Editing a minibinder against a DUF5348 domain-containing protein

Target, a DUF5348 domain-containing protein from Paenibacillaceae: MRKNAFLTYDPSKDQWGVKLRGRWYRMSCGERFGLKIGRTYVGCRLELDTTWYVELPDNTRFILHPRSAYSVSVEA

Starting minibinder, 80 residues: MTVKEKFEEIDEIVEKDGTDFVKSFYYTFLDSVDIEKISEEDAQDLQTGFQFLVNEYKYGKGSPTALKTMFKILDILEKQ

The two are predicted to dock like this:
């Protein structure tokens, strides 16, 4: 079941995660989800190289900013 | 993060990594928008949208998604 959530960064653990039903769940590298850009959810995959980014379908790397919360659609 | 804090972050990102085109677009948007009337949802969409535009023009060559993102940003302005 797809759920809308916010993807947030935990600097103490160097992890990104989503809060679902009051619980924070870590997102692993390689995990796929929808990222809201504008008003459209675009499929992407979370990755870490020198910095955290998501890979978009057109091979674009979108660098995630640690202070931002991102609207995402996740499989719960 | 409040609406105001979101715009402070957008401002930092655009100043640091924005091309002349993206800076011009952003500052024209700021001159027209009433930040006090922007919803939390719209502010969230603007934050991601401007981050995406900065990324696309610095590391990409522009894309159909970048154009769509600019139109969606302008739609938010028109709602006011």
């Amino acid at each position: 079941m797809r759920k809308n959530a916010f993807l947030t960064y935990d600097p103490s653990k160097d992890q990104w995660g989503v809060k679902l039903r009051g619980r924070w769940y870590r997102m692993s590298c390689g995990e796929r989800f929808g990222l809201k850009i504008g008003r459209t959810y675009v499929g992407c995959r979370l990755e870490l190289d020198t910095t955290w980014y998501v890979e978009l379908p057109d091979n674009t790397r979108f660098i995630l900013h640690p202070r931002s919360a991102y609207s995402v659609s996740v499989e719960a | 993060m409040t609406v105001k804090e979101k715009f402070e972050e957008i401002d930092e990102i655009v100043e640091k990594d924005g091309t002349d085109f993206v800076k011009s677009f952003y500052y024209t948007f700021l001159d027209s928008v009433d930040i006090e009337k922007i919803s939390e949802e719209d502010a969230q969409d603007l934050q991601t949208g401007f981050q995406f535009l900065v990324n696309e023009y610095k590391y990409g060559k522009g894309s159909p998604t970048a154009l769509k993102t600019m139109f969606k940003i302008l739609d938010i302005l028109e709602k006011q």

The target site centres on hydrophobic strand residues, Ile37, Leu56, Phe62 and Tyr70. Around them lie the polar His65 and Ser68 and the positively charged Lys36, Arg39 and Arg67. The binder lays helix 3 across the centre, while helices 1 and 4 reach the flanking loops.

All structures and outcomes here come from computational prediction, not from experiment. Each mutant is made from, and compared with, the best design so far, called the parent sequence.

Mutant 1 carries E9A/F52V/K72Q/D75E. In the parent, Glu9 hydrogen-bonds to target Ser68, and Phe52 rests on target Ile37, Leu56 and Phe62. Binder Lys72 lies against target Gly38 and Arg39, the latter grazed by binder Asp75. Here the edits sharply lower predicted binding. No reliable pose emerges, but valine may be too small to cover the hydrophobic patch.

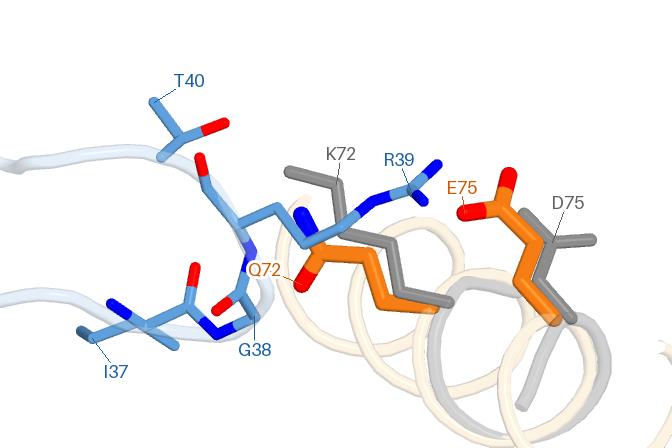
K72Q/D75E overlaid on the parent pose near target Gly38 and Arg39, with old side chains gray, new ones orange and target residues blue. Only one of the repeated predictions is pictured each time, with dashes for its possible hydrogen bonds; the text goes by what most predictions agree on, which may be fewer bonds.

Mutant 2 carries M1Q/E9Y/D45Q/Q51H. Binder Met1 touches target Arg67, Glu9 bonds to target Ser68, and Asp45 pairs with target Lys36. Binder Gln51 nestles among target Phe62, His65 and Tyr70, hydrogen-bonding to Ser68 and Tyr70. With these edits in place, the binder is predicted to greatly underperform the parent sequence. Its placement is uncertain, possibly because helix 3 gives up a salt bridge and a well-connected amide together.

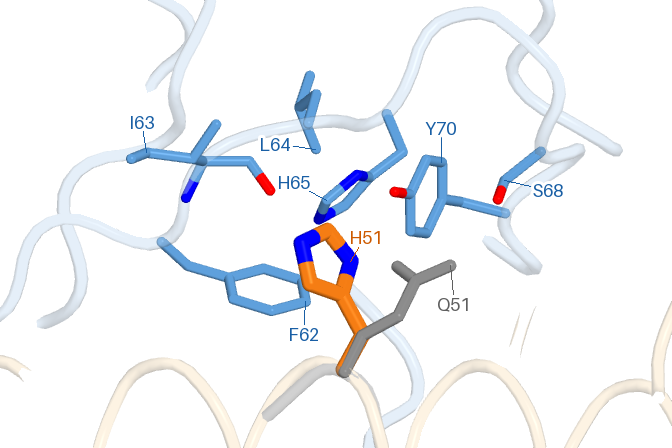
Q51H overlaid on the parent pose, among target Phe62, His65, Ser68 and Tyr70.

Mutant 3 carries I13Y/K72D. On helix 1, Ile13 touches target His65; on helix 4, Lys72 meets target Gly38 and Arg39. Computed binding after I13Y/K72D is much stronger, and this mutant becomes the parent sequence. Tyr13 keeps the histidine contact and hydrogen-bonds to target Ser68, while Asp72 engages both the backbone and the charge of target Arg39. Turning repulsion into attraction plausibly helps, though neither edit is tested alone.

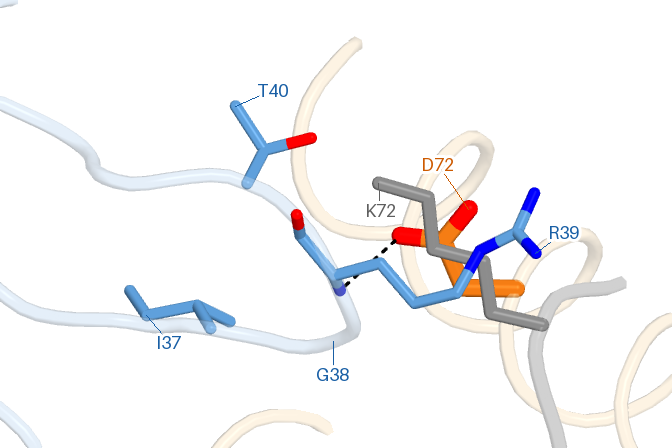
K72D beside target Gly38, Arg39 and Thr40.

Mutant 4 carries Q51R/D75F. Gln51 hydrogen-bonds to target Ser68 and Tyr70, and binder Asp75 now forms a salt bridge with target Arg39. Q51R/D75F is expected to weaken binding greatly. Arg51 bonds to target His65 instead, Phe75 touches the arginine without balancing its charge, and helix 1 loses its salt bridges to target Arg67. These losses probably outweigh a new pairing of binder Asp42 with target Arg39.

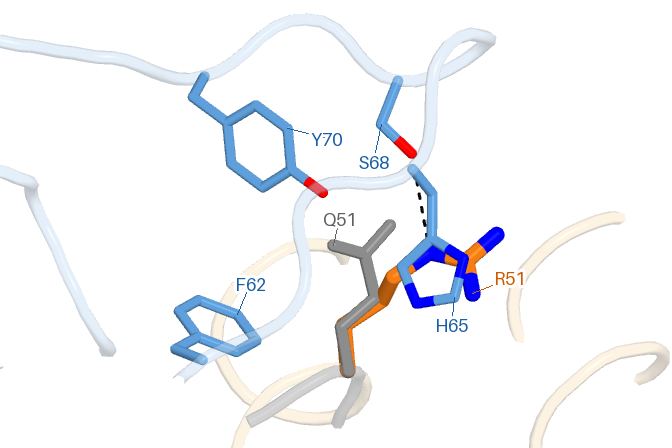
Q51R among target Phe62, His65, Ser68 and Tyr70.

Mutant 5 carries Y13F/D45M/T48I/F52I. Tyr13 contacts target His65 and Ser68. On helix 3, Asp45 pairs with target Lys36, Thr48 meets target Phe62 and Tyr70, and binder Phe52 covers the hydrophobic patch. After these edits, the binder is predicted to bind far more loosely. No dependable pose remains; one possibility is that the branched isoleucines fit poorly despite being hydrophobic.

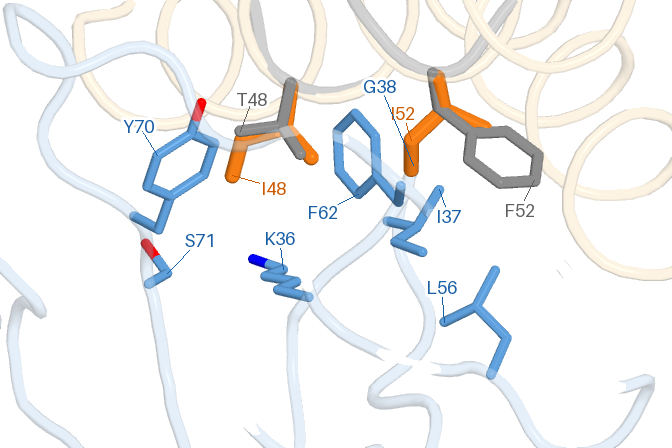
T48I/F52I overlaid on the parent pose, near target Ile37, Leu56, Phe62 and Tyr70.

Mutant 6 carries Q44Y/T48W/N55I/S63H. Gln44 contacts target Phe6 and the Ala69 backbone, and binder Thr48 meets target Phe62 and Tyr70. Binder Asn55 hydrogen-bonds to the target backbone at Arg61 and Ile63, while binder Ser63 grazes target Asp58. Relative to the parent sequence, the edits are modelled as highly detrimental to binding. New contacts cannot be trusted, but tryptophan may crowd the interface, and isoleucine's side chain cannot hydrogen-bond.

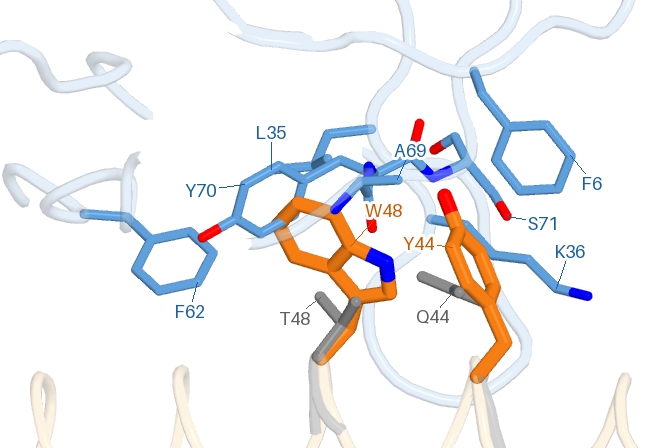
Q44Y/T48W overlaid on the parent pose, near target Phe6, Phe62, Ala69 and Tyr70.

Mutant 7 carries F52Y/N55Y. Both original residues touch target Phe62, with Phe52 on the hydrophobic patch and Asn55 bonded to the target backbone. Here F52Y/N55Y lowers predicted binding steeply, leaving no credible pose. Tyr52 may bury a hydroxyl without a partner, or Tyr55 may be too long to reproduce the backbone bonds.

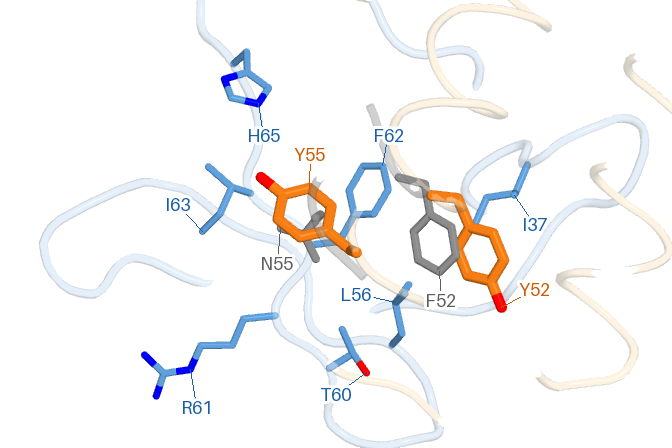
F52Y/N55Y near target Ile37, Leu56, Arg61, Phe62 and Ile63.

Mutant 8 carries S63K/T69L, both on helix 4. Ser63 only brushes target Asp58, as Thr69 does target Ile37. With S63K/T69L in place, the binder is expected to fall far short of the parent sequence. The complex is no longer placed reliably, and the faint original contacts do not explain why.

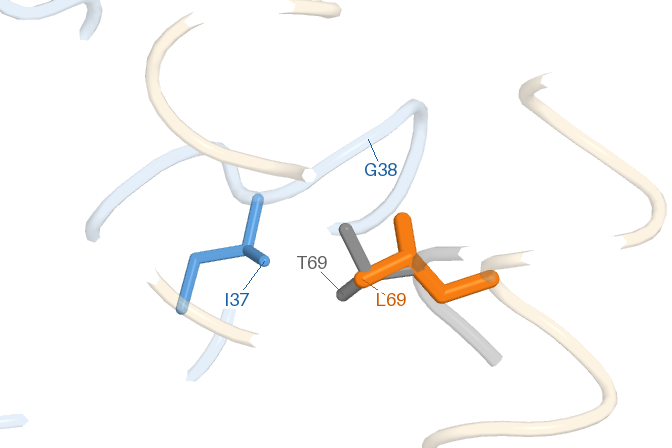
T69L beside target Ile37 and Gly38.

Mutant 9 carries E9K/E41K/F52K/N55D. Glu9 and Glu41 pair with target Arg67 and Lys36 respectively, while binder Phe52 and Asn55 both touch target Phe62. Modelled binding after these edits is much weaker, with no settled pose. Lysines facing positive residues probably repel them, and burying another on the hydrophobic patch would be costly.

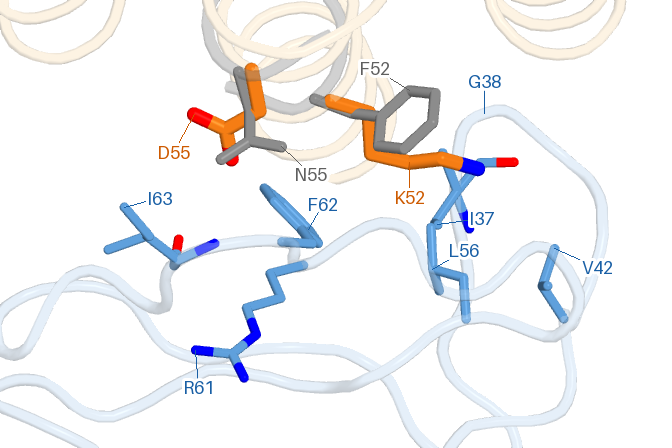
F52K/N55D overlaid on the parent pose, near target Ile37, Leu56, Arg61 and Phe62.

Mutant 10 carries E9K/E41R/D72S/D75N. The original acids all form salt bridges: Glu9 to target Arg67, Glu41 to target Lys36, and binder Asp72 and Asp75 to target Arg39. The edits are expected to weaken binding severely. The pose is unresolved even though the central residues are unchanged, suggesting that charge matching around the rim matters collectively.

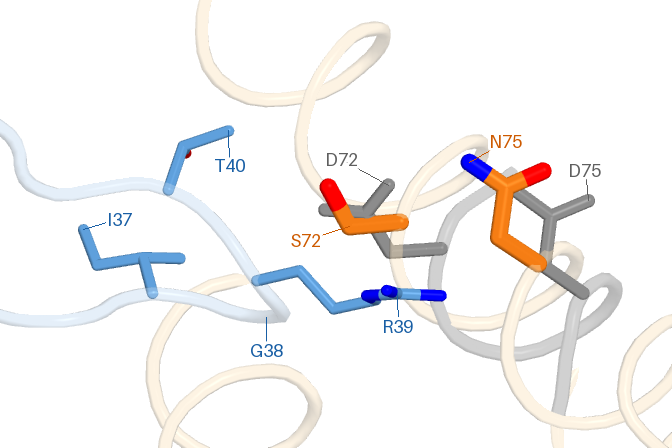
D72S/D75N beside target Gly38, Arg39 and Thr40.

Mutant 11 carries Y13F/E41Q/Q44N/D75Q. Tyr13 contacts target His65 and Ser68, and binder Gln44 contacts target Phe6 and Ala69. Binder Glu41 and Asp75 pair with target Lys36 and Arg39. After these edits, the binder is predicted to bind tighter, and it becomes the parent sequence. Gln41 and Asn44 both hydrogen-bond to target Ser71, and the asparagine keeps the backbone bond to target Ala69. Phe13 still touches target His65, and Gln75 bonds to target Arg39. The new hydrogen bonds may compensate for the lost salt bridges.

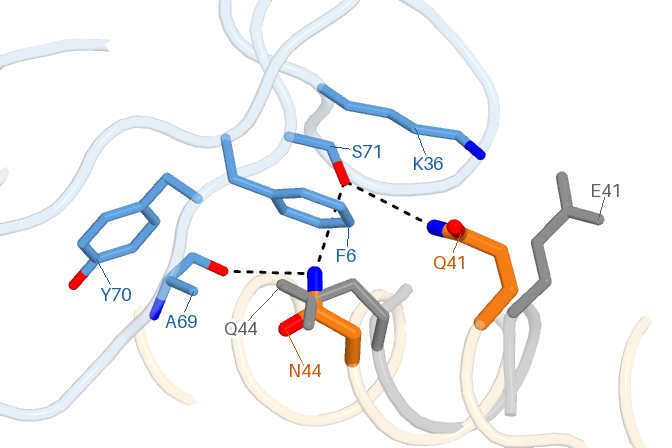
E41Q/Q44N near target Phe6, Lys36, Ala69 and Ser71.

Mutant 12 carries M1D/Q51Y/N55V/E56L. Met1 and Glu56 only skim target Arg67 and Thr60. Binder Gln51 hydrogen-bonds to target His65, Ser68 and Tyr70, and binder Asn55 to the target backbone. Relative to the parent sequence, the edits are predicted to be very detrimental to binding. No firm pose appears, plausibly because neither tyrosine nor valine can stand in for the central amides.

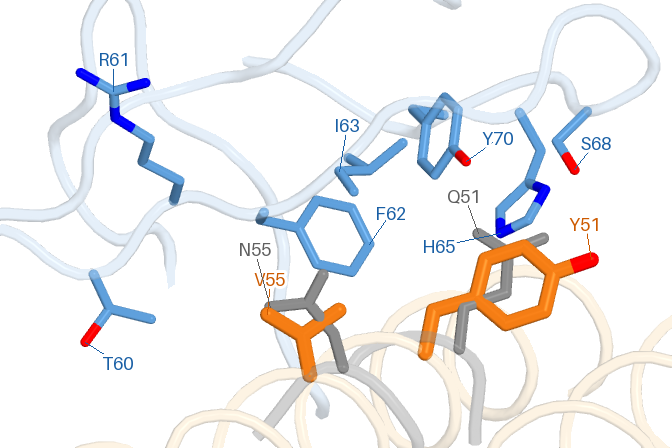
Q51Y/N55V near target Arg61, Phe62, His65, Ser68 and Tyr70.

Mutant 13 carries Q51L/F52L/N55F/D72W. Gln51, Phe52 and Asn55 surround target Phe62, while binder Asp72 bonds to the backbone of target Arg39. Here the edits drastically lower computed binding. The new contacts are uncertain, but nonpolar replacements may cover polar target groups without satisfying their hydrogen bonds.

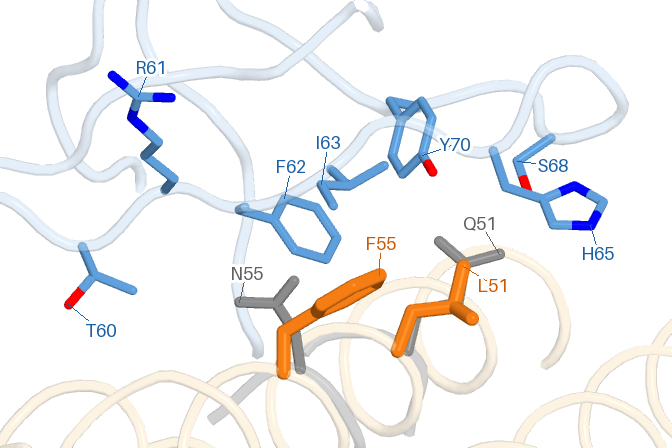
Q51L/N55F near target Arg61, Phe62, His65, Ser68 and Tyr70.

Mutant 14 carries F13Y/Q75D, restoring two earlier residues. Phe13 touches target His65, and Gln75 hydrogen-bonds to target Arg39. With F13Y/Q75D in place, the binder is predicted to underperform the parent sequence. Tyr13 keeps the histidine contact and Asp75 regains its salt bridge. However, binder Gln51 loses its bond to target His65, and binder Asn55 its bond to the backbone of target Ile63. These indirect losses may contribute.

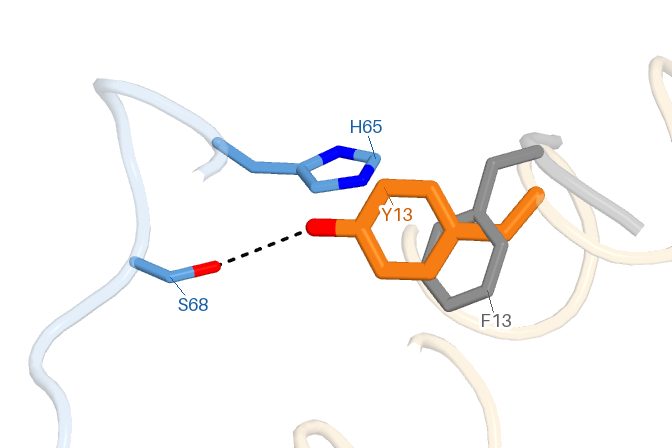
F13Y beside target His65 and Ser68.

Mutant 15 carries M1R/N44P/E56R/D72N. Met1 and Glu56 lightly brush target Arg67 and Thr60. Binder Asn44 bonds to target Ala69 and Ser71, and binder Asp72 to the backbone of target Arg39. Predicted binding after these edits is far weaker, with no trustworthy pose. Proline may distort helix 3, and the shift toward positive charge probably suits this site poorly.

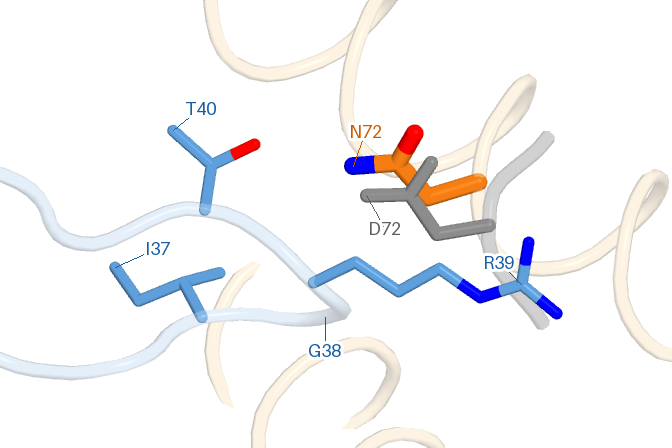
D72N beside target Gly38, Arg39 and Thr40.

Mutant 16 carries F13Y/S63R/Q75D/I76W. Phe13 touches target His65 and Gln75 bonds to target Arg39, while binder Ser63 and Ile76 make no consistent target contact. The edits are expected to improve binding, and they are kept. Tyr13 rests on the histidine, Asp75 merely grazes the arginine, and binder Gln47 gains a hydrogen bond to target Ser68. The bonds lost in mutant 14 are lost here too, so they cannot alone decide the outcome. Only S63R/I76W separates the two mutants, pointing to that pair, yet neither new residue steadily touches the target. The contacts leave their benefit unexplained.

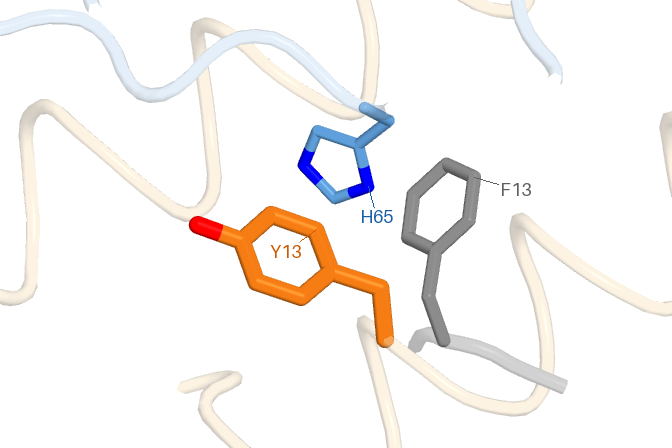
F13Y beside target His65.

The best design overall is mutant 16, predicted to bind far better than the start through the net edits I13Y/E41Q/Q44N/S63R/K72D/I76W.

Final sequence: MTVKEKFEEIDEYVEKDGTDFVKSFYYTFLDSVDIEKISEQDANDLQTGFQFLVNEYKYGKGRPTALKTMFDILDWLEKQ

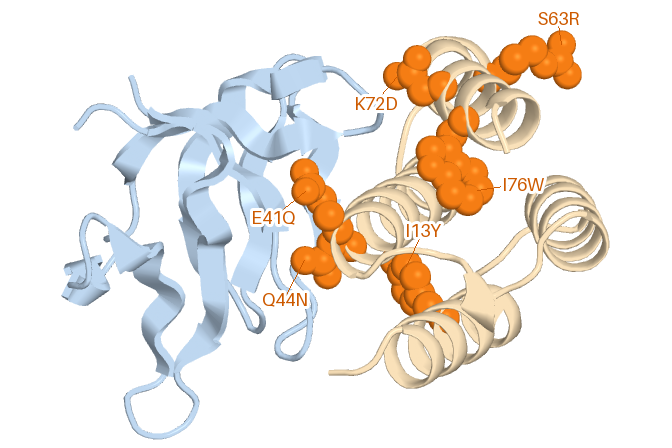
The whole final complex, with the target pale blue, the binder pale orange and side chains that differ from the start as orange spheres.

For this target, the predictions favor a helix 3 that combines hydrophobic cover with well-placed polar groups. That means phenylalanine at binder position 52 over target Ile37, Leu56 and Phe62, a compact threonine at 48, and amides at 51 and 55 for target Ser68, Tyr70 and the Arg61 backbone. Every mutant altering these positions fares far worse, although none changes just one residue.

Around the rim, the predictions favor acids at binder positions 9, 45 and 72, facing target Arg67, Lys36 and Arg39. They also accommodate an aromatic ring at binder position 13 and neutral amides at 41 and 44, and they favor binder Arg63 and Trp76 as a pair. They disfavor designs that put positive charge opposite the target's basic residues, replace the central amides with bulky or nonpolar side chains, or place proline in helix 3.